User: The target is an anti-sigma factor antagonist from Actinomadura.

Target sequence: MTVQVTDLDGYALVTATGSIDYHTHQLLADHLDRAVEATRLAVIVDMTHVDFCDSSGLNALARAYRHTQARGTSLIATGLQDRVQRVFTITGLGHGVHVLPDIHTAVRWLETGTRSPA

Starting minibinder sequence: NLSVKEFIEIAKEIRSGKSEYGLYVFLFRLEHSKNPKIAEIGARYADRYDEEGIDSYEDEQEMLEEVLAELEELKNQ

Modelled complex:
């Protein structure tokens, strides 16, 4: 599994590739923690190339979400494959972690979501 | 929105190893409940999980038993 972080003017893009499991989840968690600390708006985790995510991977995402809430920012997951999407649905992780189809949609959501409608 | 009874069943599945949940994701789900008593339990244990640096199966199971006991008490109210 590989993880890359790209800074995008107020938000961070964390791109994960491969399986997120007991052996690899800490690599993702460490990069997410750094991204959360560095961002002002949100962290986008692109999971397009993630083909498996077990409970240890879900824990890493849930912990990252709590860290964003503590800072007043958001965690967005994009590109969820069907198997991973099902697990997000079953566990309710999507109630906190925003799930959007792709990075483009996530950026647009952030651009509109940072403008208070009131 | 899950009831206390449904959360208890999930906790039992985690304890037996039959769940796709890990403990932390379960605490996350509790914290996001619309029931404020359930949400308080989730938030408190998630804070403890982070503070104590829970990193072993035995420690997770011990915390899970505490969470389950509180949910059982809440069900009986």
């Amino acid at each position: 599994m590989t993880v890359q972080v790209t800074d995008l003017d107020g938000y961070a893009l964390v791109t994960a590739t491969g399986s997120i499991d007991y052996h690899t989840h800490q690599l993702l968690a460490d990069h997410l923690d750094r991204a959360v600390e560095a961002t002002r708006l949100a962290v986008i985790v692109d999971m397009t190339h993630v083909d498996f995510c077990d409970s240890s991977g879900l824990n890493a995402l849930a912990r990252a979400y709590r860290h964003t809430q503590a800072r007043g920012t958001s965690l967005i997951a994009t590109g969820l494959q069907d198997r991973v999407q099902r697990v997000f649905t079953i566990t309710g992780l999507g109630h906190g972690v925003h799930v959007l189809p792709d990075i483009h949609t996530a950026v647009r959501w952030l651009e509109t979501g940072t403008r208070s409608p009131a | 929105n899950l009831s206390v009874k449904e959360f208890i069943e999930i906790a039992k599945e985690i304890r037996s190893g039959k769940s796709e949940y890990g403990l932390y994701v379960f605490l996350f789900r509790l914290e996001h409940s619309k029931n404020p008593k359930i949400a308080e339990i989730g938030a408190r244990y998630a804070d403890r999980y982070d503070e104590e640096g829970i990193d072993s199966y035995e420690d997770e199971q011990e915390m899970l038993e505490e969470v389950l006991a509180e949910l059982e008490e809440l069900k009986n109210q």

Reply: All the structures and binding changes discussed here are a computational model's predictions, not experimental observations.

User: What do Asp47→Leu and Glu60→Arg do to the starting binder?

Reply: Computed binding goes down, so the starting design remains the parent. Asp47, on the binder's third helix, forms a salt bridge with target Arg66, which uncharged leucine cannot do. Binder Glu60 has no steady contact. Losing the bridge is a plausible cause, but the variant cannot be placed reliably on the target.

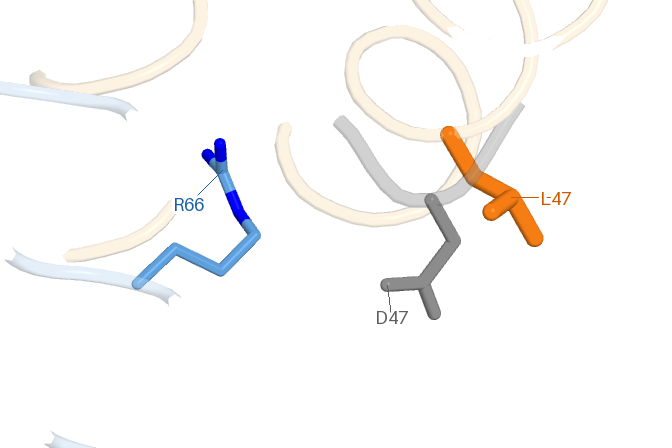
Asp47→Leu beside target Arg66, with the old side chain gray, the new one orange and target residues blue. Here and below, any dashes link polar atoms that lie close in one sampled model; a bond that most other predictions lack is treated as absent in the text.

User: What about Tyr21→Lys, Phe28→Gln and Glu60→Asp?

Reply: Computed binding goes down sharply, and the parent stays. The binder's loop residue Tyr21 rests on target Thr91 and hydrogen-bonds to the backbone there and at Ile90. Phe28, on its second helix, lies against target Ala62, Tyr65, Leu93 and Gly96. The variant's position is uncertain, but flexible polar side chains probably cover these surfaces less well than rings.

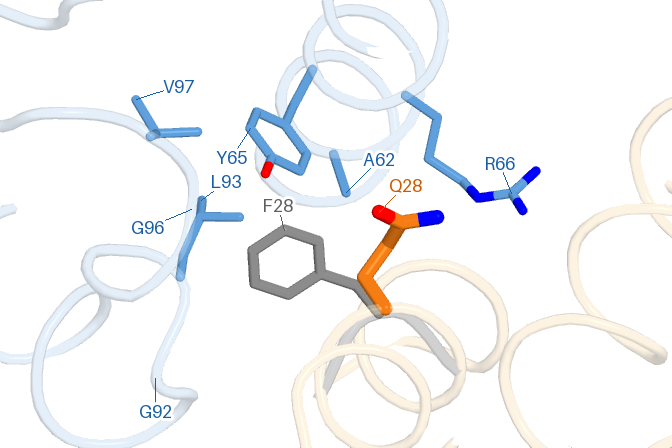
Phe28→Gln, laid onto the parent's pose, near target Ala62, Tyr65, Leu93 and Gly96.

User: And Tyr24→Glu, Ala46→Ile and Tyr49→His?

Reply: These send computed binding far down and are dropped. In the parent, Tyr24 spreads across target Asn59, Ala62, Arg63 and Arg66, Ala46 touches target Arg66, and Tyr49 only grazes target Asn59. Glutamate could attract the arginines but lacks the ring's broad face. That may be the cost, though the new contacts are unresolved.

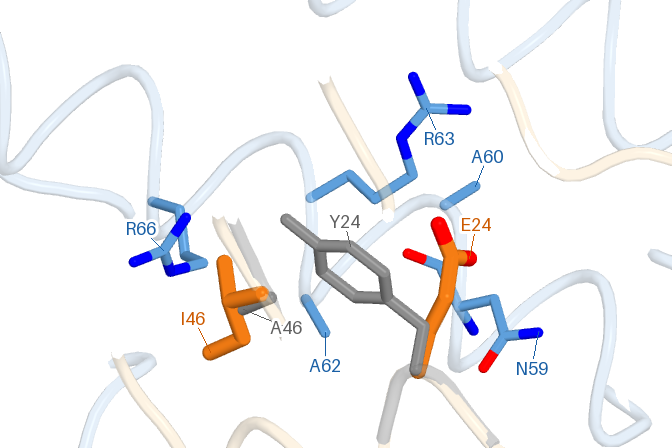
Tyr24→Glu and Ala46→Ile, laid onto the parent's pose, near target Asn59, Ala62, Arg63 and Arg66.

User: How do Lys18→Arg and Arg29→His fare?

Reply: Computed binding holds about level, and neither is kept. Binder position 18 has no steady contact either way. Like the arginine, His29 lies against target Thr91 and Gly92 and hydrogen-bonds to the Thr91 backbone, though the bond to target Ile90 disappears. That bond seems dispensable here.

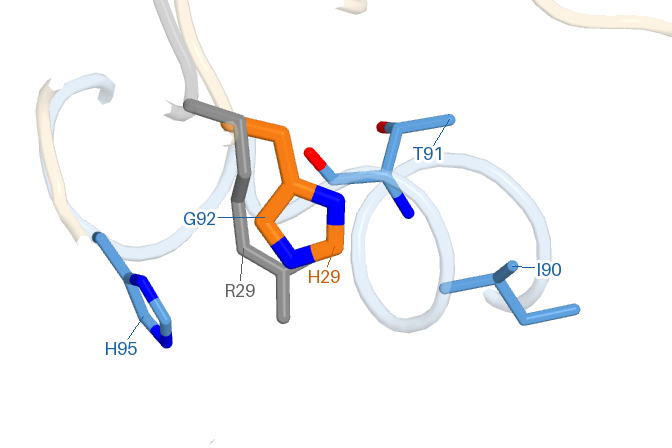
Arg29→His beside target Ile90, Thr91, Gly92 and His95.

User: What happens with Tyr21→Phe, Gly22→Ser and Glu65→Arg?

Reply: Computed binding goes up by a large margin, making this the new parent. Phe21 still rests on target Thr91, without tyrosine's hydrogen bonds. Next to it in the binder's loop, Gly22 only brushes target Ser55 and Asn59, whereas Ser22 hydrogen-bonds to Asn59, which loses its bond to the backbone of binder Val25.

Binder Glu20 also settles against target Ile90, and binder Arg29 against target His95. Since binder position 65 makes no steady contact, the loop is the likelier source of the gain, but its two substitutions cannot be separated.

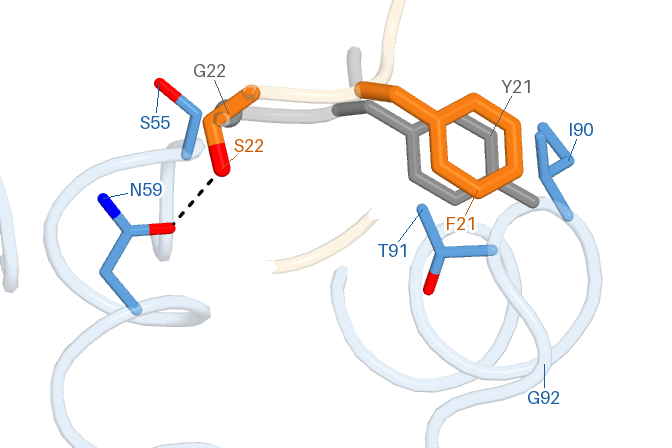
Tyr21→Phe and Gly22→Ser beside target Ser55, Asn59, Ile90 and Thr91.

User: From that parent, what do Phe21→Tyr, Ser22→Gly and Asp50→Glu do?

Reply: Computed binding goes down steeply, so the parent stands. Tyr21 regains a hydrogen bond to the backbone of target Ile90, but serine's bond to target Asn59 goes, as do the binder's contacts with target His95. The salt bridge from binder position 50 moves from target Arg66 to Arg63. Binder Arg65 is still present, which again points to the loop, although Glu50 may share the blame.

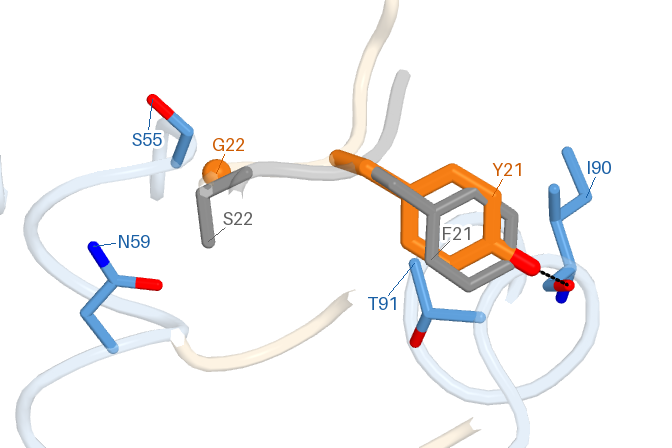
Phe21→Tyr and Ser22→Gly near target Ser55, Asn59, Ile90 and Thr91.

User: What of Ser16→Ala, Ser22→Gly and Arg29→His?

Reply: The result is a large drop in computed binding, and all are discarded. Binder position 16 has no steady contact. Without the serine at 22, target Asn59 bonds to the backbone of binder Tyr24 and Val25 instead. His29 trades arginine's contact with target His95 for one with Gly92 and a bond to the Thr91 backbone. Histidine appears tolerated in the earlier parent, so losing Ser22 is the stronger suspect.

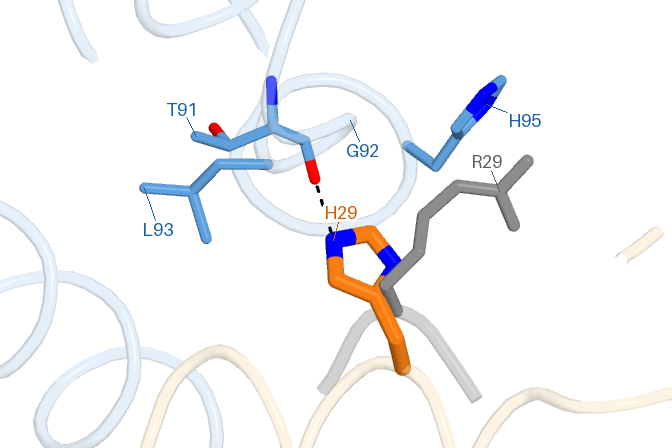
Arg29→His near target Thr91, Gly92, Leu93 and His95.

User: Suppose the substitutions are Phe21→Trp, Val25→Ile and Glu31→Phe?

Reply: Computed binding goes far down, leaving the parent in place. On the binder's second helix, Val25 fits against target Leu58 and Thr91, and Glu31 pairs with target Arg66. Phenylalanine cannot form that salt bridge, while larger side chains at 21 and 25 may crowd Thr91. With no dependable model of this complex, both explanations are tentative.

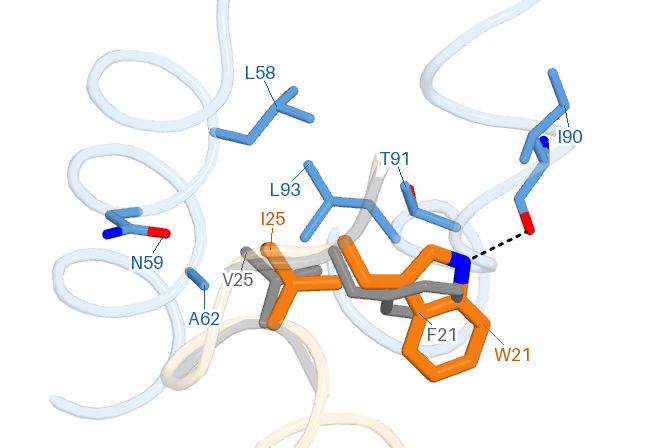
Val25→Ile and Phe21→Trp near target Leu58, Asn59, Ile90 and Thr91.

User: And Glu20→Asp with Ser22→Gln?

Reply: That pair takes computed binding down sharply and is not kept. The shorter aspartate may not reach target Ile90 as Glu20 does. Glutamine can hydrogen-bond, but may be too long to take serine's place at target Asn59. The variant's placement is too uncertain to confirm either idea.

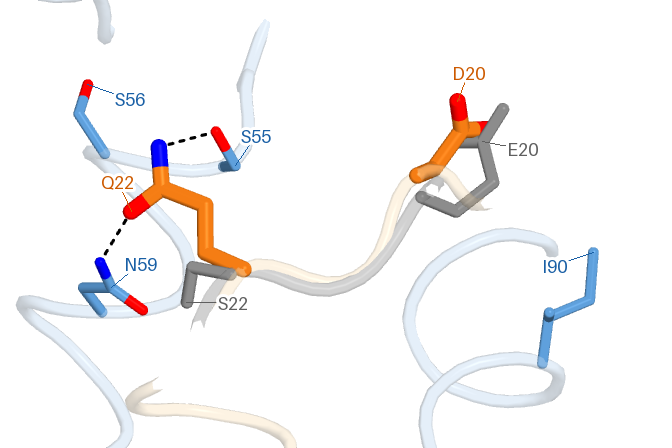
Ser22→Gln and Glu20→Asp near target Ser55, Ser56, Asn59 and Ile90.

User: What comes of Glu20→Met, Glu31→Arg and Asp50→Glu?

Reply: Computed binding goes down a long way, and the parent is unchanged. Its Glu20 touches target Ile90, while Glu31 and Asp50 both pair with target Arg66. Methionine could suit isoleucine, but arginine at 31 replaces an attraction with a likely repulsion. The new contacts cannot be assigned, so that cause is only an inference.

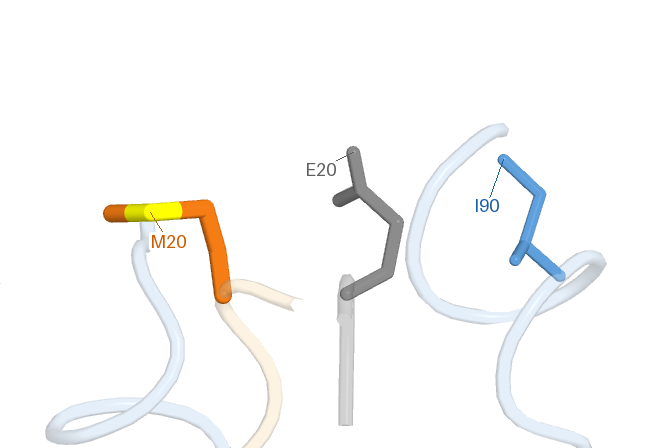
Glu20→Met, laid onto the parent's pose, beside target Ile90.

User: How about Ala43→Gly and Ala46→Leu?

Reply: With these, computed binding goes up, and both pass into a new parent. On the binder's third helix, position 43 skims target Arg66 before and after. Leu46 lies against that arginine as alanine does, and its larger hydrocarbon surface may cover the arginine's nonpolar stem better. Binder Arg29 also gains contact with target Gly92. Neither substitution can be credited alone.

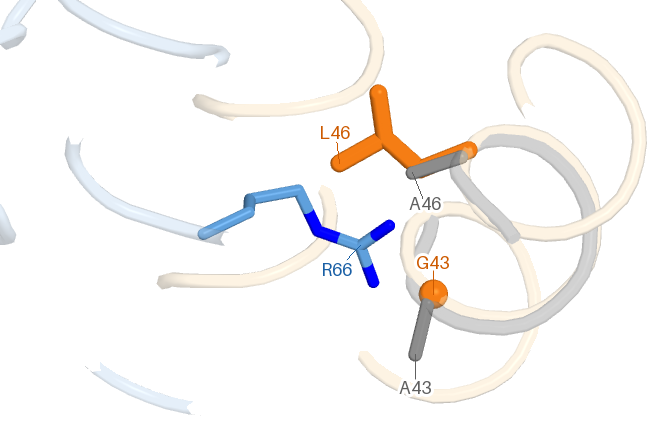
Ala46→Leu and Ala43→Gly beside target Arg66.

User: What do Arg15→Met, Phe28→Trp and Glu70→Ala bring?

Reply: Computed binding is essentially unchanged, so the parent is retained. Binder positions 15 and 70 make no steady contacts. Trp28 covers the same target residues as phenylalanine: Ala62, Tyr65, Leu93 and Gly96. Binder Arg29 gains a bond to the backbone of target Thr91, while binder His32 loses touch with target His95 and Gly96. The larger ring seems to fit, with gains and losses perhaps cancelling.

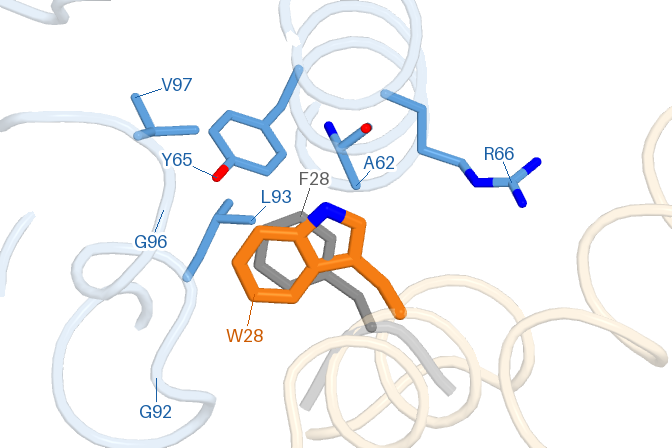
Phe28→Trp among target Ala62, Tyr65, Leu93 and Gly96.

User: And Phe21→Trp, Ser22→Ala and Val25→Ala?

Reply: Down goes computed binding, by a wide margin, and none is carried forward. Alanine at 22 lacks the hydroxyl that bonds to target Asn59, and at 25 it offers less surface than valine to target Leu58, Asn59 and Thr91. Tryptophan may also fit Thr91 poorly. No clear binding arrangement emerges to distinguish these possibilities.

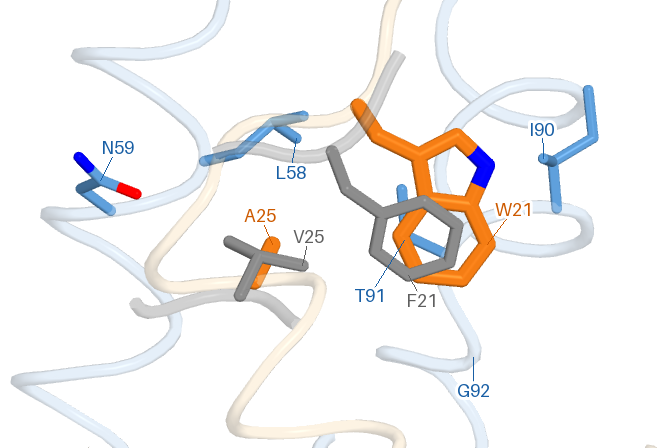
Val25→Ala and Phe21→Trp near target Leu58, Asn59, Ile90 and Thr91.

User: What follows from Ser22→Gly, Arg29→Glu and Leu46→Ala?

Reply: Computed binding goes down heavily, and the parent carries on. The variant removes serine's hydroxyl from target Asn59, reverses the charge beside target Gly92 and His95, and shrinks the side chain against target Arg66. Any of these could matter, and where the variant sits is unclear.

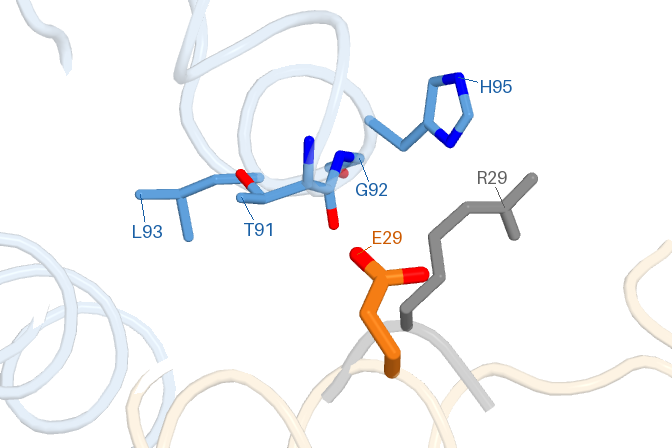
Arg29→Glu near target Thr91, Gly92, Leu93 and His95.

User: What about Phe21→Tyr, Ser22→Gly and Leu46→Ala?

Reply: There is a steep fall in computed binding, so these are set aside. Ala46 still touches target Arg66, and Tyr21 bonds to the backbone of target Ile90. Target Asn59 swaps the binder's serine for its Val25 backbone, and binder His32 loses target His95 and Gly96. This loop sequence again accompanies a large loss, now with Asp50 intact, suggesting that its alternative hydrogen bonds are poor compensation.

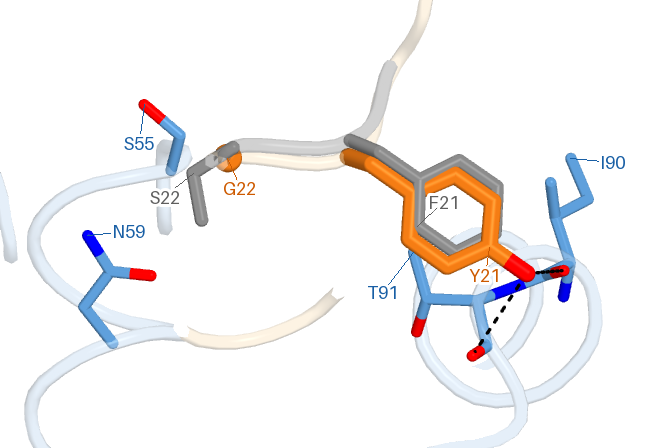
Phe21→Tyr and Ser22→Gly beside target Ser55, Asn59, Ile90 and Thr91.

User: And Phe28→Trp, His32→Tyr and Ser56→Asn?

Reply: Computed binding goes up, and all three are kept. Trp28 retains phenylalanine's contacts and adds target Gly92. Tyr32 lies against target Tyr65, His95 and Gly96 as histidine does, and adds a hydrogen bond to the His95 backbone. Binder position 56 has no steady contact.

Elsewhere, binder Tyr24 gains a hydrogen bond to target Arg63, while binder Arg29 loses target Gly92 and binder Asp50 loses target Arg66. Since the earlier step containing Trp28 is neutral, Tyr32 or the pairing of the two rings may explain the gain.

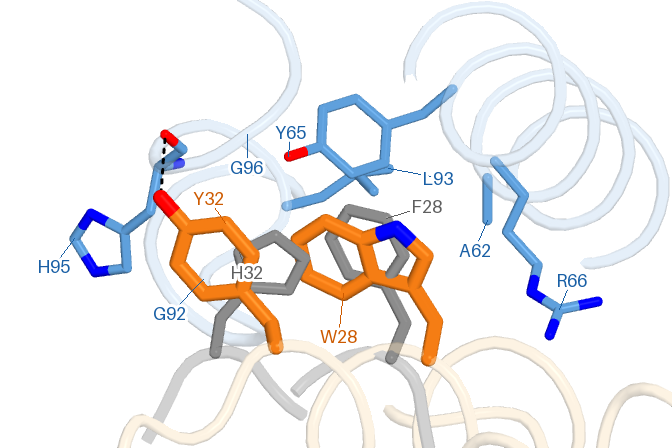
Phe28→Trp and His32→Tyr near target Tyr65, Gly92, His95 and Gly96.

User: Which design is best overall, and what does this target want?

Reply: The design from that last step is best, with predicted binding far above the start and a confidently modelled interface. It carries Phe21, Ser22, Trp28, Tyr32, Gly43, Leu46, Asn56 and Arg65.

Final sequence: NLSVKEFIEIAKEIRSGKSEFSLYVFLWRLEYSKNPKIAEIGGRYLDRYDEEGIDNYEDEQEMLREVLAELEELKNQ

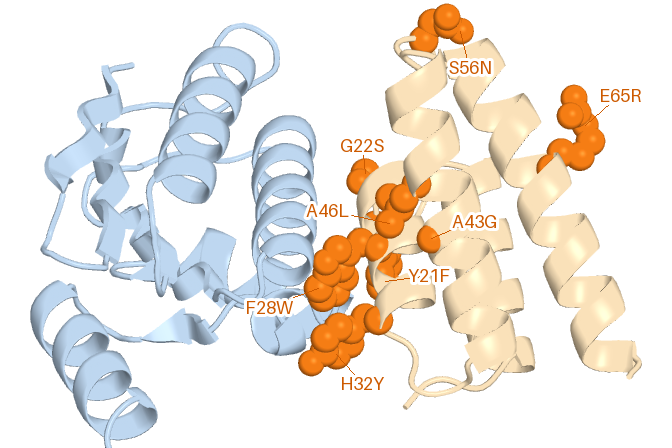
The final complex, with the target pale blue, the binder pale orange and side chains that differ from the start as orange spheres.

The predictions favor a binder loop with Phe21 against target Thr91 and a small hydrogen-bonding Ser22 at target Asn59. Along the second helix, they favor a ring at 24 over target Asn59, Ala62 and Arg63, and compact, nonpolar Val25 against target Leu58 and Thr91. Aromatic Trp28 and Tyr32 suit the target surface around Tyr65, Leu93, His95 and Gly96.

The target's arginines appear to want both negative charge and nonpolar cover. Binder Glu31 and Asp47 pair with target Arg66, Leu46 lies against it, and Asp50 pairs with target Arg63.

Since every step combines substitutions, single-position advice remains an inference. The predictions argue against replacing binder Ser22, putting tryptophan at 21, resizing Val25, exchanging the rings at 21, 24 or 28 for flexible polar side chains, or removing the acids that face target Arg66.